# Designing a minibinder against a stage 0 sporulation protein A homolog

The target is a stage 0 sporulation protein A homolog from Bacillota.

Target sequence: MNSEKKSQLKKILVVDDEDIIRDLMGEILTLLGYEPILCGSPVDSIQLYLERHDEISLIFIDMIMPEISGRQLFDEFMKIDPTKKVIVLSGYSMEHETQKLLEDGVSAFVQKPVSIKELSKIISENIG

Starting binder: SLSPEVRRLFEMMEEIEEELGPDLGPLERAVLPVLKRALERYARNPGSPGFLEMVEEHLREIYDAAEERRRARQ

Predicted structure:
């Protein structure tokens, strides 16, 4: 009796309200061999995470978004499933807030712009 | 008309393809058309902060890796 494991690409959730940046990130993640789950609404991403957190291997969230900051979104995700690693992206250094986020359990803070090499490295270090 | 910054990035893509094409790895070769389409989309509707810096960072990384390979084969 044979059973074969099905190979599935690891799924990476990307939450960023900037359509062009989010879509580019998704295409790059696909080329790197991952399955992107793209969400342009931080509010909607909370429901998405509630329903699909078990299948998500890594999360990228943008630090600055309208209505809900990346910090607030991180807090909501941790209430749902604190076992998943979260990478926070920011367009500039926020030294005090960055340190606080890392102390509060964010896996890494990445300053934009992010190169493909840096992106691949961060993913490999955190996805498992 | 294209902004000077957008025009410069398109020119950088062309330079990479023309001068470093043989030294591009498979991933880099696949990423260039993705960046080009994204830049074309931006040119039609500018206003996303940080997008041009992200494209330039990717292009610089591609250029540097391919240039290093070119030097190593010479």

All structures and changes in binding here are computed, not measured.

## Trial 1: Ala30Gly and Ala38Phe

Problem: In binder helix 2, Ala30 rests on target Leu31, and Ala38 grazes target Ile20 and Leu24. What do Ala30Gly and Ala38Phe do together?

Solution: The pair is expected to enhance affinity and is carried forward. Gly30 only brushes Leu31, while Phe38 lies against target Ile20, Asp23, Leu24 and Glu27. The ring plausibly fills empty space, though neither mutation is tested alone.

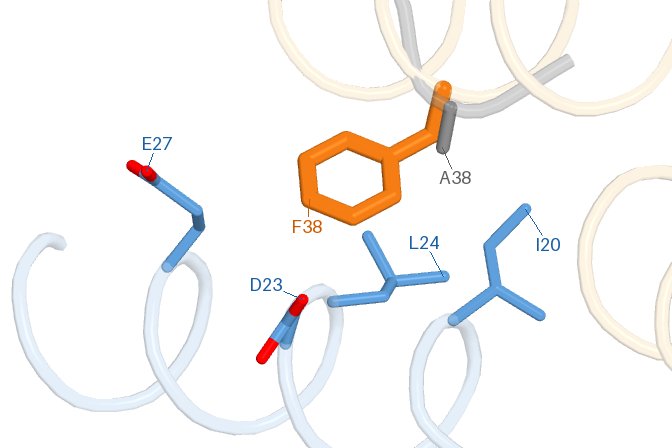
Ala38Phe, with the old side chain gray, the new one orange, and target Ile20, Asp23, Leu24 and Glu27 blue. The close-ups each come from a single predicted structure, whose polar contacts are dashed; a bond that most other predictions lack is treated as absent in the text.

## Trial 2: Val34Ala

Problem: Binder Val34, in helix 2, touches target Glu27. Does trimming it to alanine matter?

Solution: Predicted affinity is essentially unchanged, and valine stays. Ala34 still reaches Glu27, suggesting that valine's extra methyl groups add little.

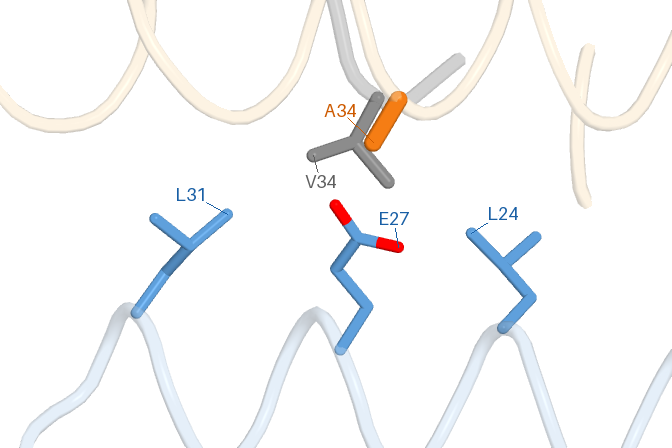
Val34Ala beside target Leu24, Glu27 and Leu31.

## Trial 3: Leu27Phe and Glu61Gln

Problem: Binder Leu27, in helix 2, contacts target Leu31 and Leu32. Binder Glu61, in helix 3, touches target Ser115 and hydrogen-bonds to the backbone of Ile116 and Lys117. How do Leu27Phe and Glu61Gln fare?

Solution: The pair is computed to be unfavorable. Phe27 adds target Ile116, but Gln61 trades the backbone bonds for one to Ser115. That trade may outweigh the added packing.

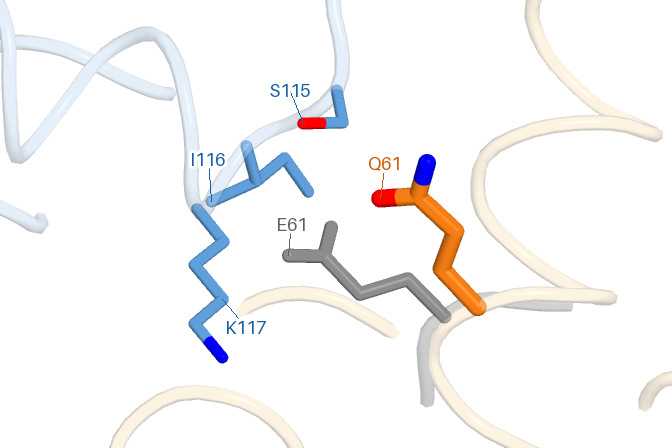
Glu61Gln beside target Ser115, Ile116 and Lys117.

## Trial 4: Arg41Tyr and Phe51Trp

Problem: Binder Arg41, in helix 2, touches target Ile20 and forms a salt bridge with Asp23. Binder Phe51, in helix 3, covers target Ile20 and Ile21. What follows from Arg41Tyr with Phe51Trp?

Solution: The result is a large predicted loss. The binder cannot be placed reliably, so its new contacts are unknown. Losing the positive charge or enlarging the ring could be responsible.

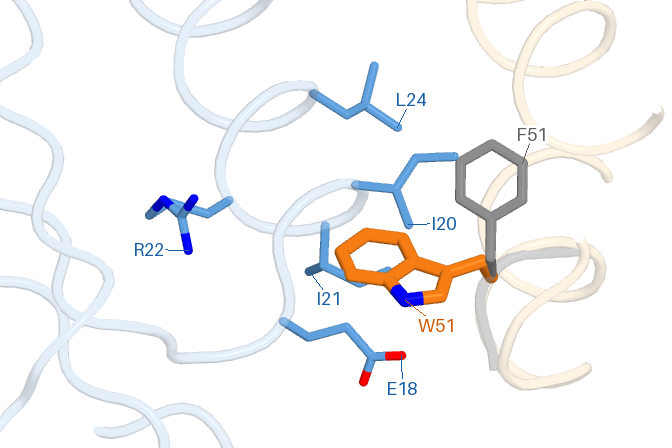
Phe51Trp, laid onto the earlier design's pose, near target Glu18, Ile20, Ile21 and Leu24.

## Trial 5: Glu57Ile

Problem: Binder Glu57, in helix 3, meets target loop residues Pro113 and Ser115. What if it becomes a nonpolar isoleucine?

Solution: The mutation is computed to be neutral and is not kept. Ile57 touches the same residues, so this contact probably needs no charge.

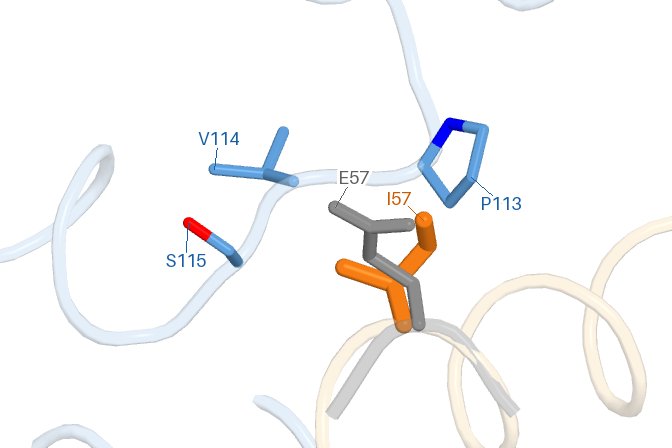
Glu57Ile beside target Pro113, Val114 and Ser115.

## Trial 6: Leu27Tyr

Problem: Binder Leu27 sits against target Leu31 and Leu32. How does tyrosine compare?

Solution: It is expected to reduce affinity. Tyr27 keeps Leu32 but loses Leu31, and a flat, polar-tipped ring may suit this aliphatic patch less well.

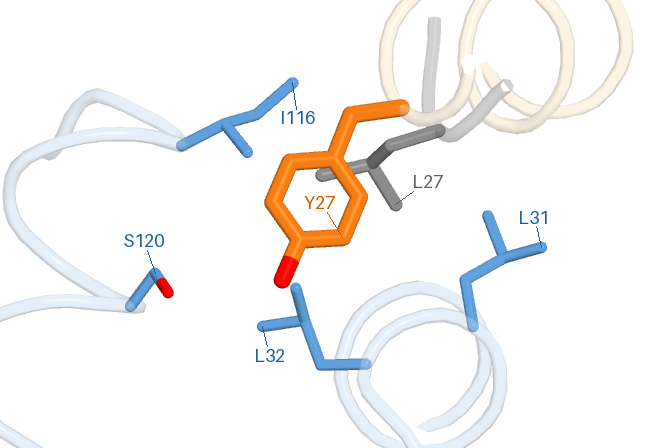
Leu27Tyr near target Leu31, Leu32 and Ile116.

## Trial 7: Ser48His and Phe51Tyr

Problem: Ser48, in a binder loop, hydrogen-bonds to target Glu18, while binder Phe51 contacts target Ile20 and Ile21. What do Ser48His and Phe51Tyr bring?

Solution: They bring a large predicted loss. His48 makes no lasting contact, and Tyr51 hydrogen-bonds to Glu18 but leaves Ile20. Helix 2 also sheds contacts, which the new bond apparently cannot offset. Either mutation may be responsible.

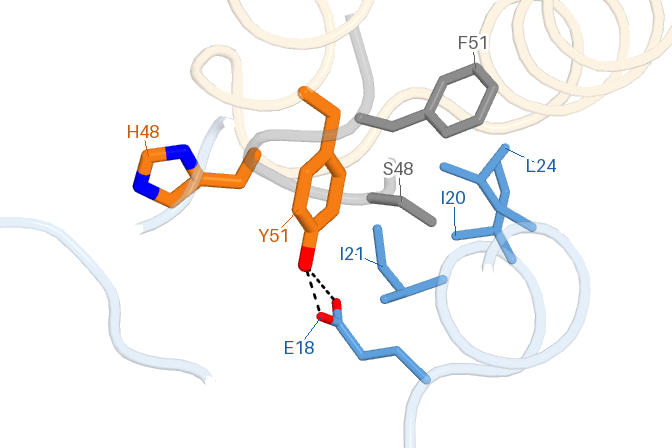
Phe51Tyr and Ser48His near target Glu18, Ile20, Ile21 and Leu24.

## Trial 8: Phe51Met

Problem: What happens when flexible methionine replaces binder Phe51 against target Ile20 and Ile21?

Solution: The mutation is computed to be strongly unfavorable. Met51 keeps both partners and adds target Glu18, but binder Val31 and Leu35 lose target Leu31 and Leu24, respectively. Hydrophobicity alone seems insufficient here.

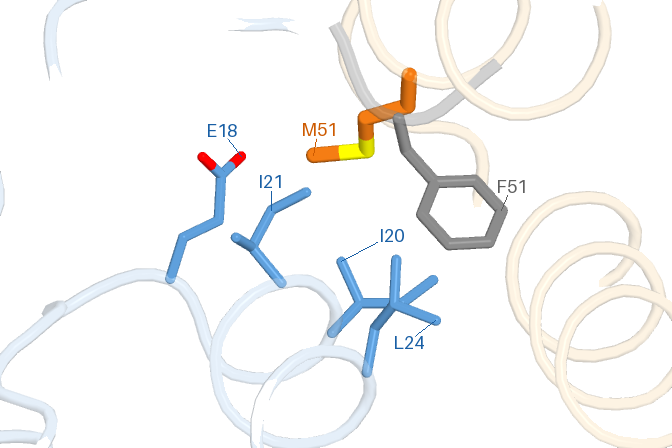
Phe51Met near target Glu18, Ile20, Ile21 and Leu24.

## Trial 9: Glu61Leu

Problem: Binder Glu61 hydrogen-bonds to the target backbone at Ile116 and Lys117. What does leucine do in its place?

Solution: It is expected to reduce affinity. Leu61 touches only target Ser115. A carboxylate can accept hydrogen bonds from backbone amides at the start of a target helix, and leucine's inability to do so likely explains the loss.

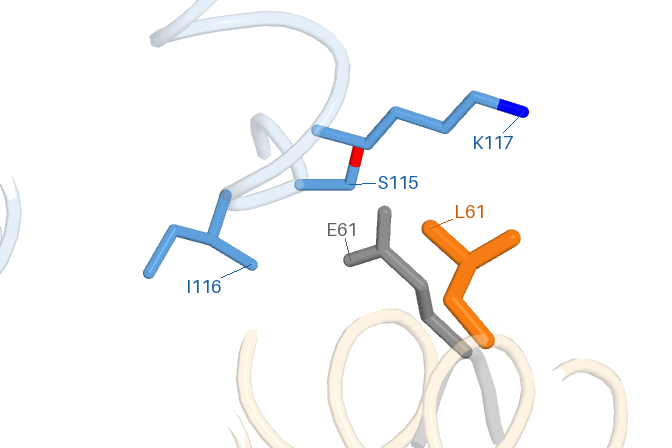
Glu61Leu beside target Ser115, Ile116 and Lys117.

## Trial 10: Phe38Tyr and Glu57Leu

Problem: Binder Phe38 contacts target Ile20, Asp23, Leu24 and Glu27, and binder Glu57 meets target Pro113 and Ser115. How do Phe38Tyr and Glu57Leu compare?

Solution: Predicted affinity holds level, and neither is kept. Tyr38 adds a hydrogen bond to the Asp23 backbone, and Leu57 adds target Val114. The bond may merely repay the cost of stripping water from the hydroxyl.

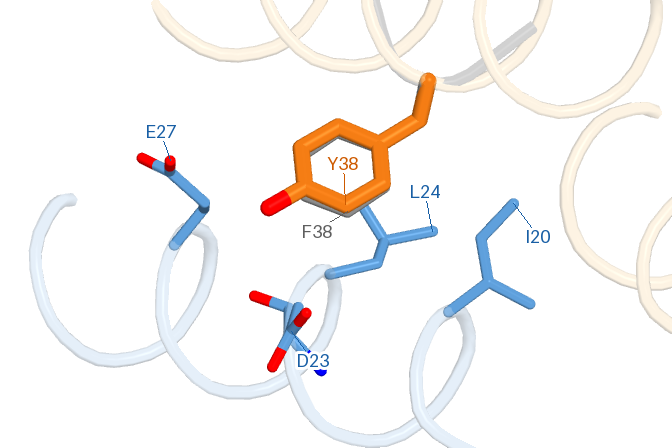
Phe38Tyr beside target Ile20, Asp23, Leu24 and Glu27.

## Trial 11: Val34Phe

Problem: Binder Val34 leans on target Glu27. What if it grows into phenylalanine?

Solution: A large loss is predicted. Phe34 reaches target Leu24, Glu27, Ile28 and Leu31, but binder Glu61 loses packing against target Ser115 and Ile116. The bulky ring may wedge the binder out of position.

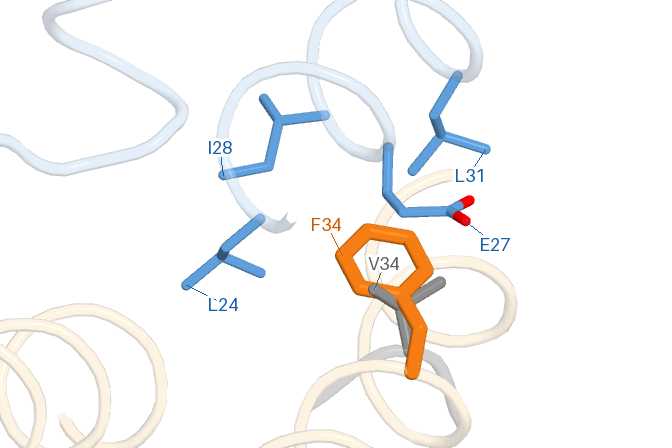
Val34Phe beside target Leu24, Glu27, Ile28 and Leu31.

## Trial 12: Phe51Gln and Glu57Leu

Problem: Binder Phe51 covers target Ile20 and Ile21, and binder Glu57 touches target Pro113 and Ser115. What comes of Phe51Gln with Glu57Leu?

Solution: The pair is expected to reduce affinity sharply. Gln51 leaves both isoleucines and hydrogen-bonds to target Glu18, while Leu57 adds target Val114. Since Leu57 is tolerated in trial 10, lost nonpolar packing at position 51 is the likelier cause.

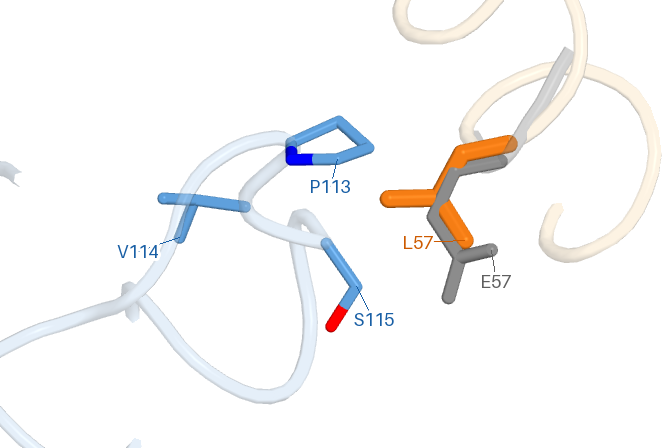
Glu57Leu beside target Pro113, Val114 and Ser115.

## Trial 13: Leu35Lys and Glu53Asp

Problem: Leu35, in binder helix 2, rests on target Leu24, and Glu53, in binder helix 3, skims target Pro113. What do Leu35Lys and Glu53Asp do?

Solution: Together they are computed to be strongly unfavorable. Lys35 only grazes target Leu24 and Ile28, while Asp53 remains peripheral. A charge beside nonpolar residues is the probable cost, though it is not tested separately.

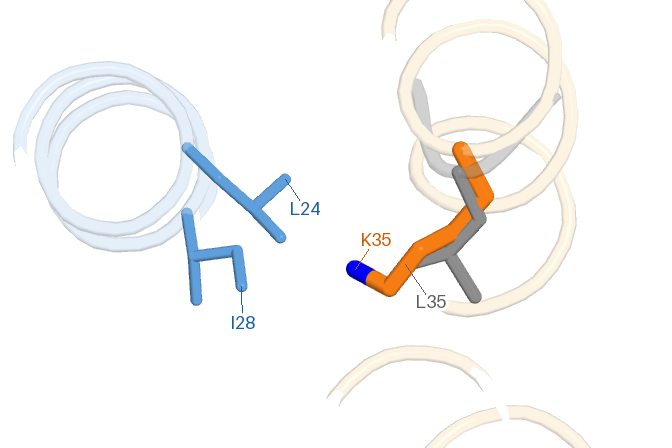
Leu35Lys near target Leu24 and Ile28.

## Trial 14: Phe51Leu

Problem: Binder Phe51 lies on target Ile20 and Ile21. How does the smaller leucine fare?

Solution: It is computed to be neutral, and phenylalanine stays. Leu51 holds both contacts, so an aromatic ring appears unnecessary.

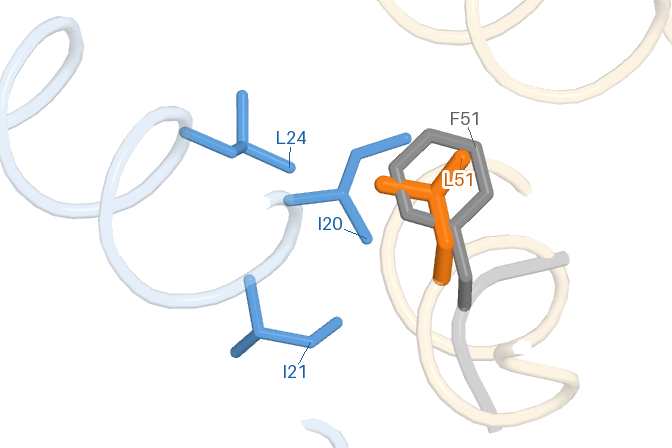
Phe51Leu beside target Ile20, Ile21 and Leu24.

## Trial 15: Phe51Ile

Problem: What if leucine's isomer, isoleucine, replaces binder Phe51 against target Ile20 and Ile21?

Solution: The predicted loss is large. Ile51 keeps both and adds target Leu24, while binder Leu35 and His58 lose target Leu24 and Ile28, respectively. Contacts do not fully explain this, since Phe51Leu also costs the Leu35 contact. Shape may matter: leucine and phenylalanine branch at the gamma carbon, unlike isoleucine or methionine.

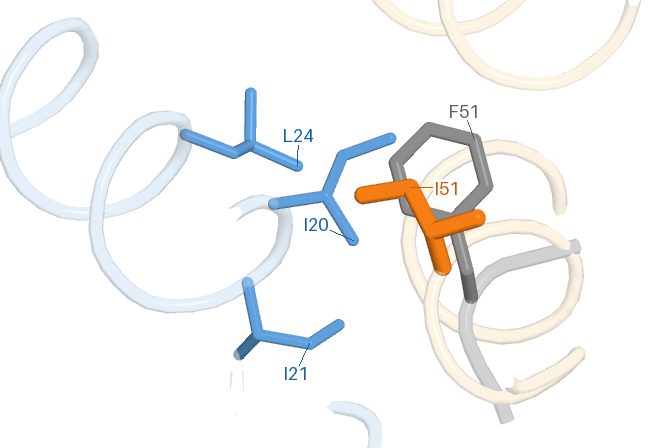
Phe51Ile beside target Ile20, Ile21 and Leu24.

## Trial 16: His58Phe

Problem: Binder His58, in helix 3, touches target Ile28, Ser115 and Ile116. What does phenylalanine change?

Solution: The mutation gives a predicted gain and joins the best design so far. Phe58 keeps those partners and adds target Leu24, although binder Phe51 and Met54 lose target Ile21. A nonpolar ring probably matches these largely hydrophobic surroundings better.

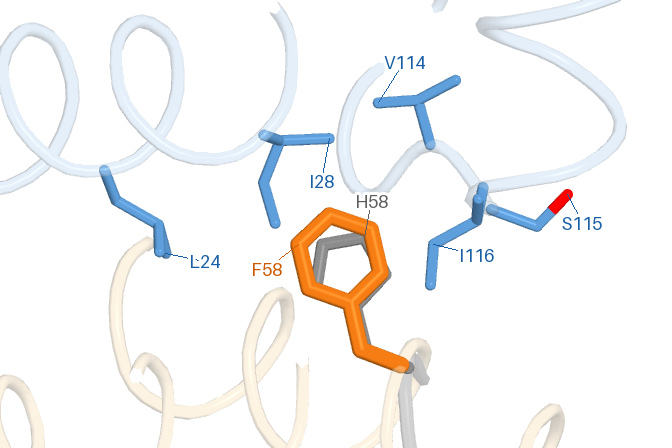
His58Phe beside target Leu24, Ile28, Ser115 and Ile116.

## Trial 17: Gly30Tyr and Glu61Trp

Problem: Binder Gly30 brushes target Leu31, and binder Glu61 bonds to the target backbone at Ile116 and Lys117. How do Gly30Tyr and Glu61Trp affect the best design so far?

Solution: They are expected to reduce affinity. Tyr30 settles against Leu31 and Trp61 against Ile116, but the backbone bonds vanish. As in trial 9, their absence is a plausible cause, though Tyr30 may contribute.

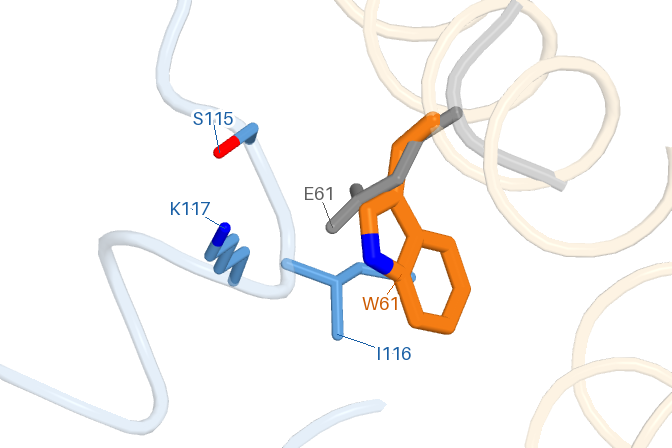
Glu61Trp beside target Ser115, Ile116 and Lys117.

## The final design

The best design overall carries Ala30Gly, Ala38Phe and His58Phe. Its interface is modelled with confidence, and it is predicted to bind better than the starting design.

Final binder: SLSPEVRRLFEMMEEIEEELGPDLGPLERGVLPVLKRFLERYARNPGSPGFLEMVEEFLREIYDAAEERRRARQ

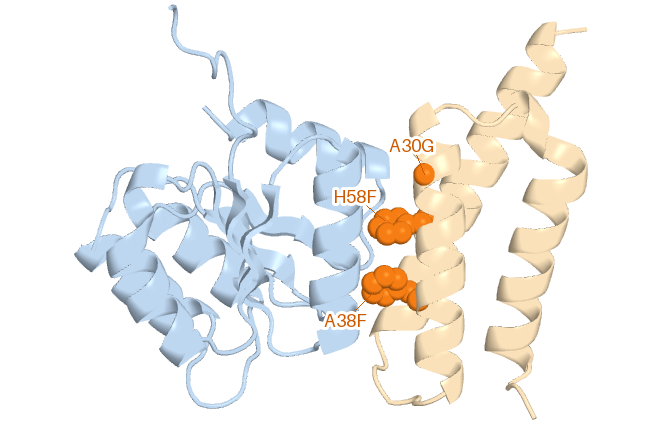
The final complex, with the target pale blue, the binder pale orange, and side chains that differ from the start as orange spheres.

## What this target wants from a binder

The predictions favor nonpolar cover over target Ile20, Leu24, Ile28, Leu31, Leu32 and Ile116. The binder supplies it with rings at positions 38 and 58, leucines at 27 and 35, valine at 31, and phenylalanine or leucine at 51.

Around that patch, they favor binder Glu61 bonding to the target backbone at Ile116 and Lys117. Binder Arg37 and Arg41 retain salt bridges to target Glu27 and Asp23, though neither is tested alone. Binder position 57 tolerates both acidic and aliphatic side chains.

The predictions argue against bulk at binder position 34, tyrosine at 27, methionine or isoleucine at 51, and replacing Glu61. Paired mutations also cast doubt on a charge at 35 and on polar or larger residues at 51. Added contacts are not enough when they come at the expense of the fit elsewhere.